The antibody covers a mixed surface on a YlxR domain-containing protein from a Poribacteria bacterium: a largely hydrophobic patch where helix meets strand, bordered by loops rich in arginine and lysine. All structures and binding outcomes described here are computed predictions, and none has been measured.

Target sequence: MKLLKDVIRTCIGCRGKFSQKTLLRFVCQKNETLRIDNRRRLHGRGAYVCRSQPCIQKAFKAPRRINSLLRVQLTNEVIEPFEKVLLQWTEKSAGTTGKKEELS

Starting antibody Fv: VH: EVQLVQSGAEVKKPGSSVKVSCKASGYTFIFYTMHWVRQAPGQGLEWIGEINLLYDDIKYNQKFKDRATLTVDKSTSTAYMELSSLRSEDTAVYYCAREDLFGAPLLFDVWGQGTLVTVSS VL: DIQMTQSPSSVSASVGDRVTITCKASQSVDDDLAWYQQKPGKSPKLLIYKGSSLQSGVPSRFSDSGSGTDFTLTISSLQPEDFATYFCQQLYSDPLTFGGGTKVEIK

Backbone model:
Amino acid sequence: MKLLKDVIRTCIGCRGKFSQKTLLRFVCQKNETLRIDNRRRLHGRGAYVCRSQPCIQKAFKAPRRINSLLRVQLTNEVIEPFEKVLLQWTEKSAGTTGKKEELS
Amino acid sequence: EVQLVQSGAEVKKPGSSVKVSCKASGYTFIFYTMHWVRQAPGQGLEWIGEINLLYDDIKYNQKFKDRATLTVDKSTSTAYMELSSLRSEDTAVYYCAREDLFGAPLLFDVWGQGTLVTVSS
Amino acid sequence: DIQMTQSPSSVSASVGDRVTITCKASQSVDDDLAWYQQKPGKSPKLLIYKGSSLQSGVPSRFSDSGSGTDFTLTISSLQPEDFATYFCQQLYSDPLTFGGGTKVEIK
């Protein structure tokens, strides 16, 4: 049961340890789809990554590790588009005026 | 600049429906969940529901699930909230608000200007 | 549903006063709570989350504290522009819910 404040998770990119709330969580649903679960509402095994381009790129260089961690067998046809959405988000956030004052 | 611009005020009769629009500009529409919240006169805020634009998930406050319908048109970056079977207690200002799917969690950082819906006989 | 109970419902205070607004959740919401300021006729404005100023222009006199079920928003030295209604919002579970609001009036 998630009780408290500082559940520590490992970023699968940089392997640093952080509060899980500072990390982006994603899950695999129905062994088919990777989904963002920033609010931790989805059931199942989660993988965690820093909200930064270097960590996302590093995490997705090893799709076998993602599959092992989530105990699924996703193909590149699922993994690559998901990575692209995350990378596009990091590039867009770096460029948007409305996001300069928020930490991600 | 980031903006959420809502449709104009409406006066409705009991039993009818209203559809409020919320046009987004200045940001990547699908990276944000769109929320709808209402505020009756002199009252607090009440969450109606949300639509996740990346995965097309819709969640409703159970109080509204039988009467509210949330939709989007991604090509025009416009979200819609329709409320049916209107009653006088549905008189409120209806707001859209966005939440960043990837940023600091669960915050409504930009709100529309609000749409007054008045339900009177 | 997680009920958010805000107190007081209103407060009259003088410029320079310290004002404390409380928000209680009916069950733990971790630290997933935000505060909004709403001036008459305007939409809510995100004020503060987890002790951080989320927008430039939010004065440092605003601070929050708490976790679990008990949260506070503090205005350390009330200014005339702080006349507004303040709401807490839990972000922990569906449905997302708000406190009833606290109207701050300047004497």
């Amino acid at each position: 049961m998630k009780l408290l404040k500082d559940v520590i998770r490992t970023c699968i990119g940089c392997r640093g340890k952080f509060s899980q709330k500072t990390l982006l969580r994603f899950v695999c649903q129905k062994n088919e789809t990777l989904r963002i679960d920033n609010r931790r509402r989805l059931h199942g095994r989660g993988a965690y990554v820093c909200r930064s381009q270097p960590c996302i790129q590093k995490a997705f260089k090893a799709p076998r590790r993602i599959n092992s961690l989530l105990r699924v067998q996703l193909t590149n046809e699922v993994i690559e588009p998901f990575e692209k959405v995350l990378l596009q988000w990091t590039e867009k956030s770096a460029g948007t005026t409305g996001k300069k004052e928020e930490l991600s | 600049e980031v903006q959420l611009v809502q449709s104009g005020a409406e006066v409705k009769k009991p039993g009818s429906s209203v559809k409020v629009s919320c046009k987004a500009s200045g940001y990547t529409f699908i990276f944000y969940t769109m929320h709808w919240v209402r505020q009756a006169p002199g009252q607090g805020l009440e969450w109606i529901g949300e639509i996740n634009l990346l995965y097309d998930d819709i969640k409703y406050n159970q109080k509204f699930k039988d009467r509210a319908t949330l939709t989007v048109d991604k090509s025009t970056s416009t979200a819609y909230m329709e409320l049916s079977s209107l009653r006088s207690e549905d008189t409120a200002v209806y707001y859209c608000a966005r939440e960043d799917l990837f940023g600091a969690p669960l915050l409504f950082d930009v709100w529309g200007q609000g749409t007054l819906v008045t339900v009177s006989s | 549903d997680i009920q958010m109970t805000q107190s007081p419902s209103s407060v009259s205070a003088s410029v320079g006063d310290r004002v404390t607004i409380t928000c209680k959740a009916s069950q733990s919401v971790d630290d997933d709570l935000a505060w909004y300021q709403q001036k008459p006729g305007k939409s809510p404005k995100l004020l503060i989350y987890k002790g951080s100023s989320l927008q430039s222009g939010v004065p440092s006199r605003f601070s929050d504290s708490g976790s679990g079920t008990d949260f506070t928003l503090t205005i350390s030295s009330l200014q005339p522009e702080d006349f507004a209604t303040y709401f807490c919002q839990q972000l922990y579970s569906d449905p997302l819910t708000f406190g009833g609001g606290t109207k701050v009036e300047i004497k």

Numbering is sequential along each chain and follows no antibody scheme. Each design is made from, and compared with, the best one so far, called the reference.

## Design 1: heavy-chain p.Asp100Asn

Asp100 in CDR-H3 hydrogen-bonds to target Trp89. Replacing it with asparagine is predicted to be neutral, so the starting antibody remains the reference. The pose shifts, and Asn100 only grazes target Asn38 and Trp89, suggesting that the original bond contributes little.

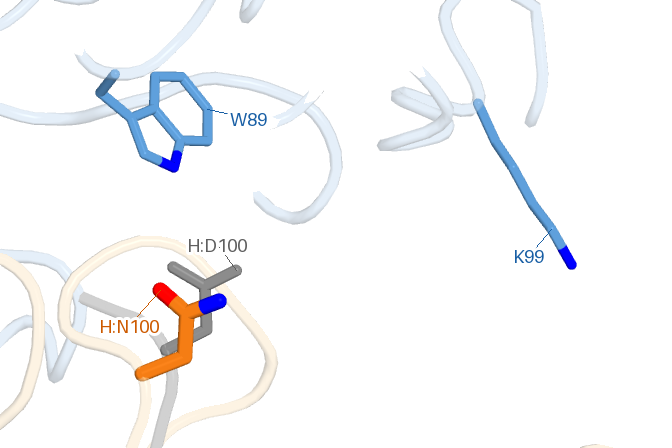
Heavy-chain p.Asp100Asn, with the old side chain in gray, the new one in orange, and target Trp89 and Lys99 in blue. Each close-up shows one of several predicted models, with close polar atoms joined by dashes; only those that persist from model to model count as bonds in the text.

## Design 2: heavy-chain p.Tyr55Gln

Tyr55 in CDR-H2 lies against target Arg35 and Ile36 and hydrogen-bonds to the Ile36 backbone. Glutamine here is predicted to weaken binding. The complex can no longer be modelled reliably, but a flexible amide is plausibly a poor substitute for a ring that holds its hydroxyl against the strand.

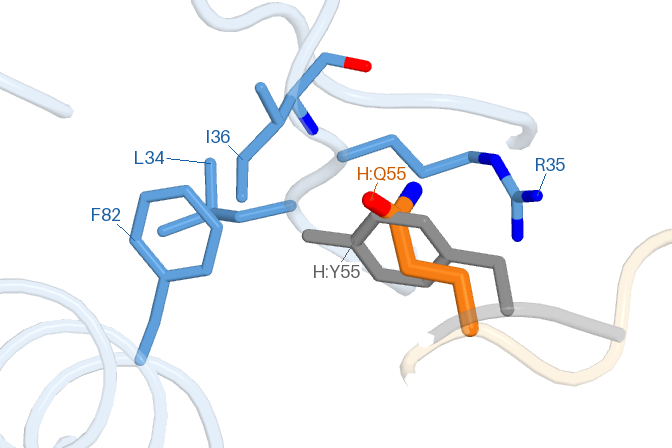
Heavy-chain p.Tyr55Gln with target Leu34, Arg35, Ile36 and Phe82.

## Design 3: heavy-chain p.Asp109Lys

This mutation reverses a charge at the base of CDR-H3, where Asp109 has no persistent contact with the target. It is predicted to be deleterious. Lys109 has none either, so contacts do not explain the loss; an effect on loop shape is one possibility.

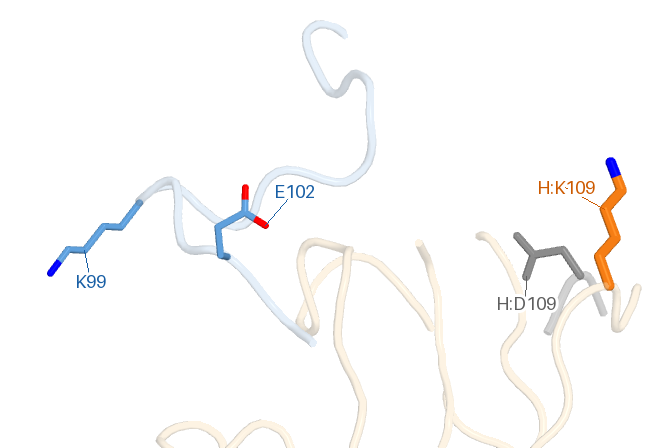
Heavy-chain p.Asp109Lys with target Lys99 and Glu102.

## Design 4: light-chain p.Asp30Asn and p.Ser56Arg

Asp30 in CDR-L1 forms a salt bridge with target Lys21, while Ser56 in CDR-L2 has no regular partner on the target. The pair of mutations is predicted to be tolerated, without a gain, and is not kept. Neither new residue engages the target consistently, and heavy-chain Phe102 picks up target Val85. The bridge may be dispensable because light-chain Asp31 and Asp32 also pair with Lys21 in the reference.

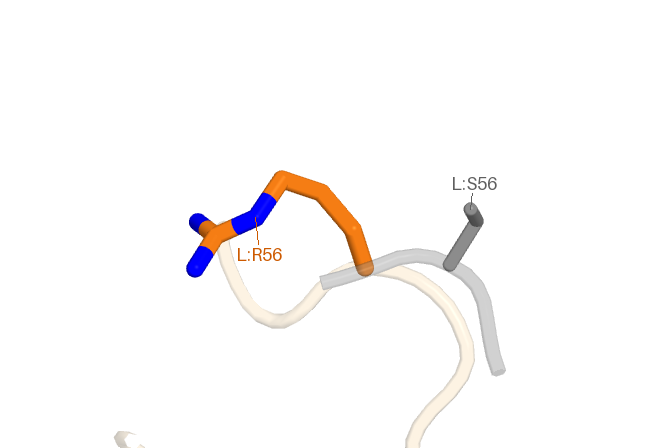
Light-chain p.Ser56Arg, with the old binder superposed on the new pose and no target residue near enough to draw.

## Design 5: heavy-chain p.Phe31Asn

Phe31 in CDR-H1 rests on a target helix, across Gln88, Trp89 and Lys92. Asparagine is predicted to impair binding severely. No trustworthy pose emerges, though the likely problem is that a small polar group cannot cover the tryptophan and its neighbours as a phenyl ring does.

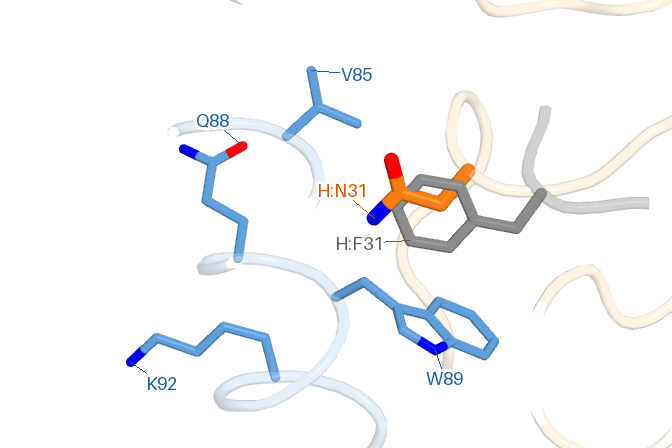
Heavy-chain p.Phe31Asn with target Val85, Gln88, Trp89 and Lys92.

## Design 6: heavy-chain p.Leu107Lys

Leu107 in CDR-H3 makes no sustained contact with the target. Lysine is predicted to improve binding, and this design becomes the reference.

Lys107 also lacks a stable target partner, but the pose changes. Heavy-chain Leu101 now meets target Ile36, while heavy-chain Phe102 reaches target Val85 and bonds through its backbone to target Asn38. Heavy-chain Gly103 loses its backbone bond to Asn38, and light-chain Asp31 its bridge to target Lys21. The benefit appears indirect, perhaps through a reseating of CDR-H3.

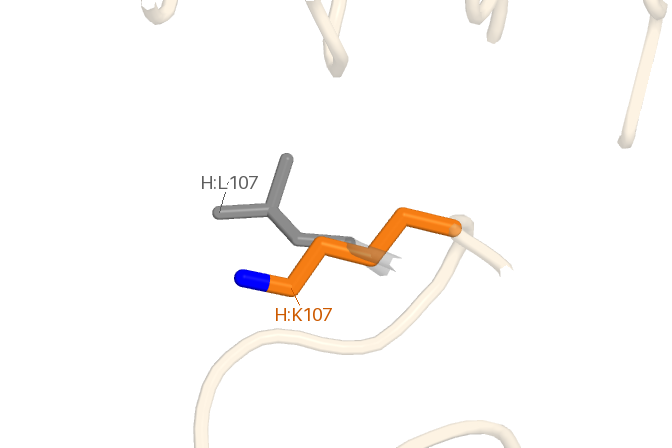
Heavy-chain p.Leu107Lys, with no target residue close enough to show.

## Design 7: heavy-chain p.His35Tyr

His35 in CDR-H1 only brushes target Arg39. The larger tyrosine is predicted to diminish binding. Tyr35 does hydrogen-bond to Arg39, but the pose moves: heavy-chain Leu101 leaves target Ile36, and the backbone bond to target Asn38 passes from heavy-chain Phe102 back to Gly103. Accommodating the ring probably costs more than the new bond returns.

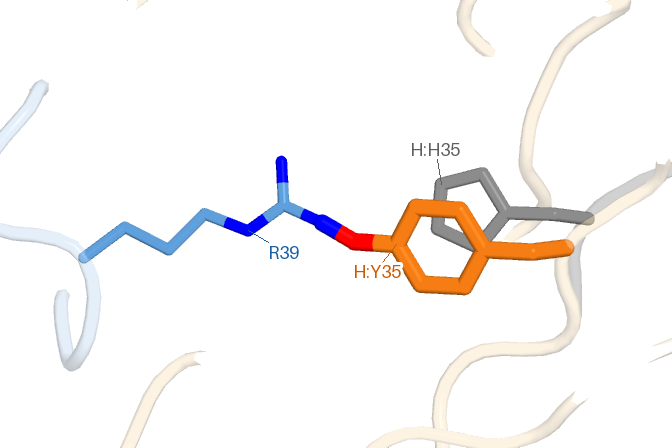
Heavy-chain p.His35Tyr beside target Arg39.

## Design 8: heavy-chain p.Glu50Gln

Glu50 in CDR-H2 forms a salt bridge with target Arg39. Removing its charge while keeping its shape is predicted to be damaging. Gln50 hardly reaches the arginine, and heavy-chain Leu101 loses target Ile36. Heavy-chain Lys59 no longer sits close to the like-charged Arg39, but that relief apparently cannot replace the ion pair.

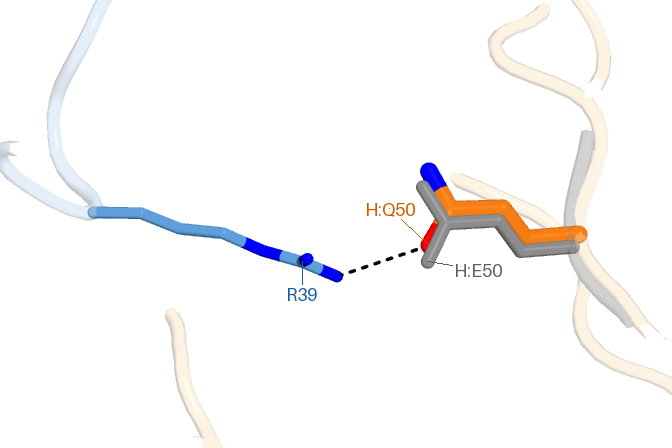
Heavy-chain p.Glu50Gln beside target Arg39.

## Design 9: heavy-chain p.Leu101Ile

Leu101 in CDR-H3 touches target Ile36 and hydrogen-bonds through its backbone to target Asn38. Its isomer is predicted to be neutral, and the reference keeps leucine. Ile101 preserves both interactions, which fits a position that accepts either branching pattern.

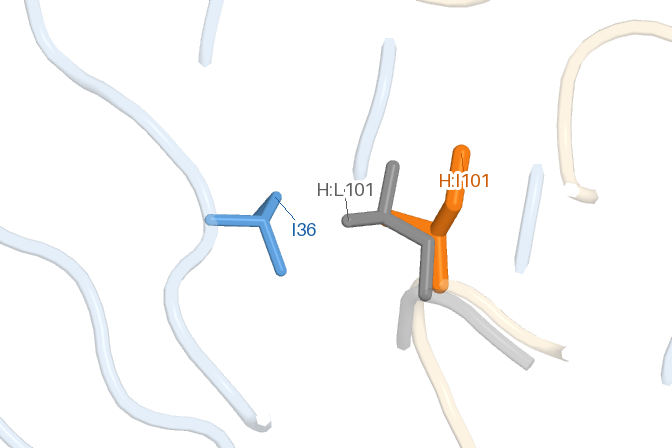
Heavy-chain p.Leu101Ile with target Ile36.

## Design 10: heavy-chain p.Tyr55Phe

In the current reference, Tyr55 leans on target Arg35 and hydrogen-bonds to the backbone of target Leu34 and Ile36. Removing its hydroxyl is predicted to weaken binding greatly. In a shifted pose, Phe55 contacts target Arg35, Ile36 and Phe82 but cannot bond to the strand. Together with the glutamine result, this suggests that the site needs both ring and hydroxyl.

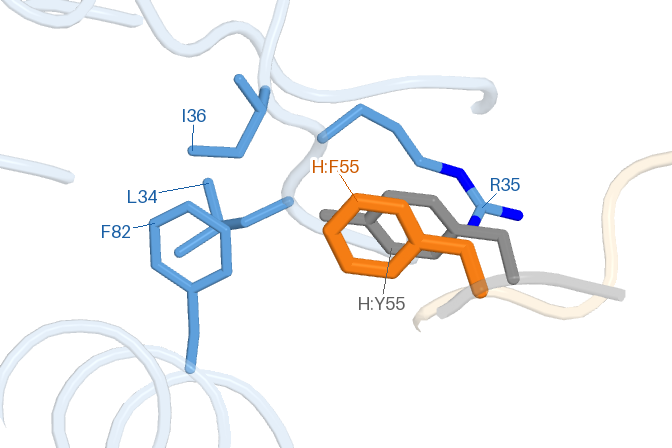
Heavy-chain p.Tyr55Phe with target Leu34, Arg35, Ile36 and Phe82.

## Design 11: heavy-chain p.Phe102Leu and light-chain p.Lys50Tyr

Phe102 in CDR-H3 sits among target Ile36, Val85, Leu86 and Trp89, its backbone bonded to target Asn38 and Arg51. Lys50 in CDR-L2 has no lasting target contact. Together the mutations are predicted to strengthen binding, and both enter the reference.

Leu102 keeps Ile36, Trp89 and the backbone bonds, while Tyr50 settles against target Lys21. Light-chain Asp31 regains its bridge to Lys21 and heavy-chain Gly103 its bond to Asn38, although heavy-chain Leu101 loses Ile36. Exchanging a positive charge for a ring near a target lysine makes chemical sense, but neither mutation is tested alone, so the credit cannot be assigned.

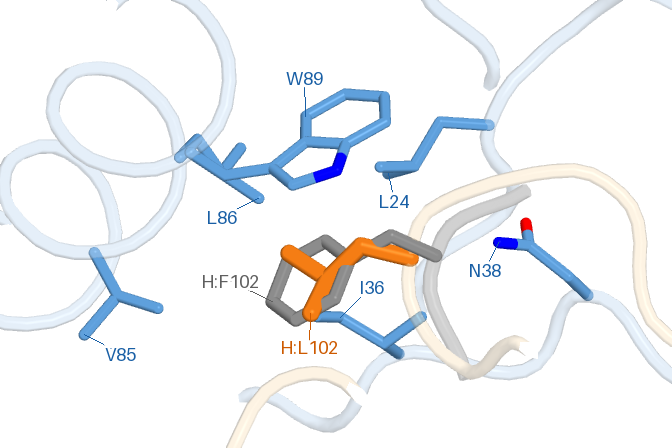
Heavy-chain p.Phe102Leu among target Leu24, Ile36, Asn38, Val85, Leu86 and Trp89.

## Design 12: light-chain p.Leu96Phe

Leu96 in CDR-L3 does not consistently reach the target. Phenylalanine is predicted to be beneficial and is carried forward in the new reference. Phe96 lies against target Arg39, with no other contact changes. The larger, flat side chain probably helps enclose an arginine already held by heavy-chain Glu50 and Glu99.

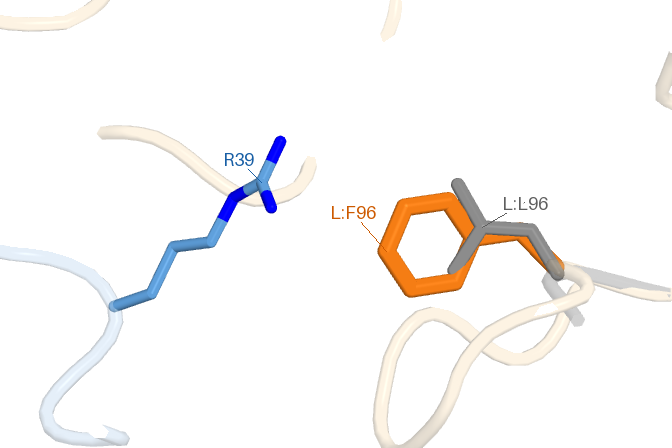
Light-chain p.Leu96Phe beside target Arg39.

## Design 13: heavy-chain p.Leu54Phe and p.Tyr55Val

In CDR-H2, Leu54 contacts target Val85, while Tyr55 rests on target Arg35 and bonds to the backbone of target Ile36. Changing both is predicted to be strongly deleterious. The resulting pose is too uncertain to interpret. Losing the tyrosine could suffice, given the earlier substitutions, so Phe54 cannot be judged separately.

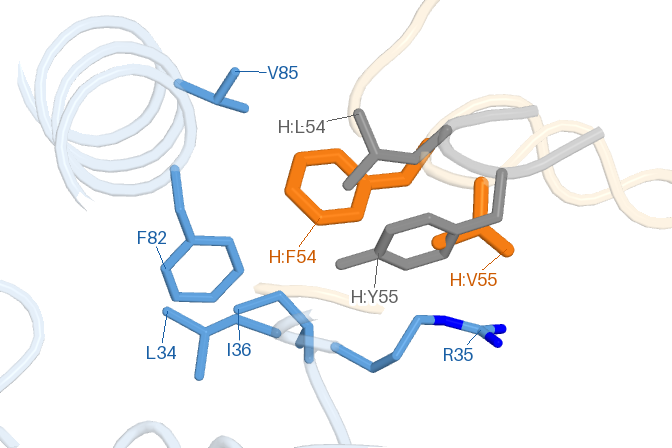
Heavy-chain p.Leu54Phe and p.Tyr55Val with target Leu34, Arg35, Ile36, Phe82 and Val85.

## Design 14: light-chain p.Leu91Val

Leu91 in CDR-L3 hydrogen-bonds to target Arg41 through its backbone. Valine is predicted to diminish binding sharply.

Val91 retains only a glancing contact with Arg41. Light-chain Phe96 loses target Arg39, and heavy-chain Leu102 and Gly103 lose backbone bonds to target Asn38 and Arg51, respectively. New packing of heavy-chain Tyr55 against target Ile36 and a bond from light-chain Tyr50 to target Arg40 do not compensate. The leucine side chain may support both CDR3 loops in a way the shorter, beta-branched valine cannot.

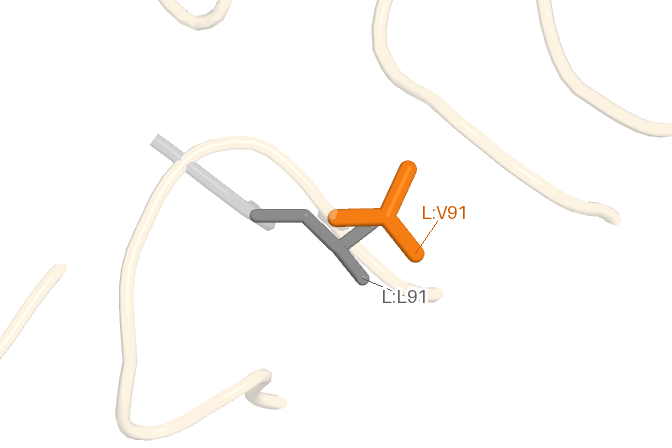
Light-chain p.Leu91Val, with no target residue near enough to draw.

## Design 15: heavy-chain p.Tyr55Phe and p.Pro105Thr

Tyr55 holds the target strand at Arg35 and Ile36, and Pro105 in CDR-H3 lies against target Asn38 and Arg39. This combination is predicted to be highly damaging. Phe55 touches Arg35 and Ile36 without the hydrogen bond, Thr105 keeps only Asn38, and light-chain Asp32 gains a salt bridge to target Arg40. The missing hydroxyl could again account for the result, leaving the threonine's effect unresolved.

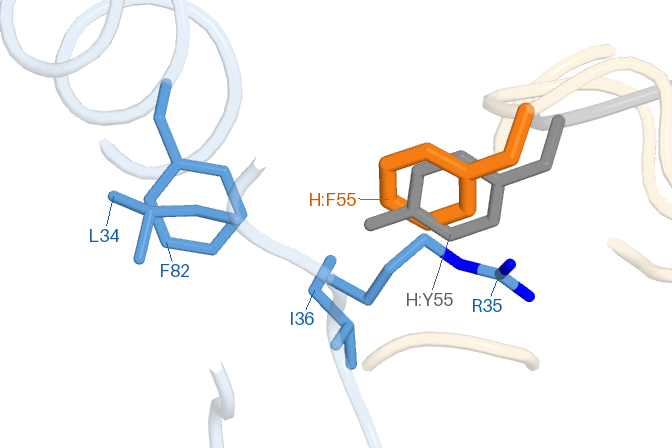
Heavy-chain p.Tyr55Phe beside target Leu34, Arg35, Ile36 and Phe82.

## Design 16: heavy-chain p.Leu106Ile

Leu106 in CDR-H3 presses against target Arg39. Moving its branch point is predicted to impair binding severely. Ile106 still touches Arg39, but heavy-chain Leu102 loses its backbone bond to target Asn38, Gly103 its bond to target Arg51, and Pro105 its packing against Asn38. Heavy-chain Tyr55 and light-chain Tyr92 gain packing on target Ile36 and Arg41, respectively. Branching next to the backbone probably distorts CDR-H3 enough to outweigh those gains.

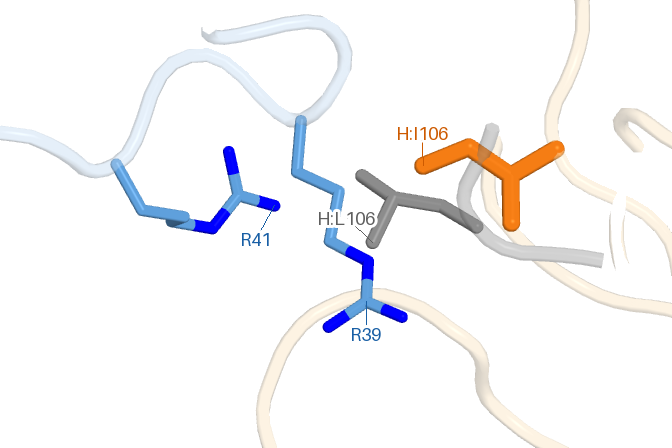
Heavy-chain p.Leu106Ile with target Arg39 and Arg41.

## The overall best design

Design 12 is the best overall, carrying heavy-chain p.Phe102Leu and p.Leu107Lys with light-chain p.Lys50Tyr and p.Leu96Phe. These mutations are together predicted to boost binding greatly over the starting antibody, and the interface is modelled with confidence.

Final sequence: VH: EVQLVQSGAEVKKPGSSVKVSCKASGYTFIFYTMHWVRQAPGQGLEWIGEINLLYDDIKYNQKFKDRATLTVDKSTSTAYMELSSLRSEDTAVYYCAREDLLGAPLKFDVWGQGTLVTVSS VL: DIQMTQSPSSVSASVGDRVTITCKASQSVDDDLAWYQQKPGKSPKLLIYYGSSLQSGVPSRFSDSGSGTDFTLTISSLQPEDFATYFCQQLYSDPFTFGGGTKVEIK

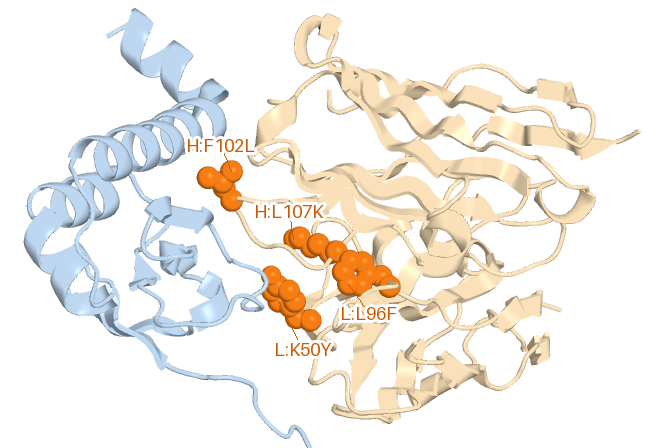
The final complex, with the target in pale blue, the binder in pale orange, and side chains that differ from the start as orange spheres.

## What this target wants from a binder

On the helix and strand, the predictions favor hydrophobic cover with a precisely placed polar group. In the heavy chain, that means an aromatic ring at 31 over target Trp89, leucine or phenylalanine at 102, and tyrosine at 55 to bond to the strand backbone. Every design that replaces this tyrosine is predicted to weaken binding.

On the basic loops, they favor acids combined with close packing. Target Arg39 is paired with heavy-chain Glu50 and Glu99 and flanked by heavy-chain Pro105 and Leu106 and light-chain Phe96. Target Lys21 is met by light-chain Asp31 and Tyr50, although neither is tested alone.

Loop shape seems to matter as much, since the backbones of heavy-chain 101–103 and light-chain 91–92 hold target Asn38, Arg51 and Arg41. The predictions favor lysine at heavy-chain 107, and leucine over the beta-branched replacements tried at heavy-chain 106 and light-chain 91. In the heavy chain they also argue against neutralizing Glu50, reversing the charge of Asp109, or enlarging His35 to tyrosine, even though that adds a hydrogen bond.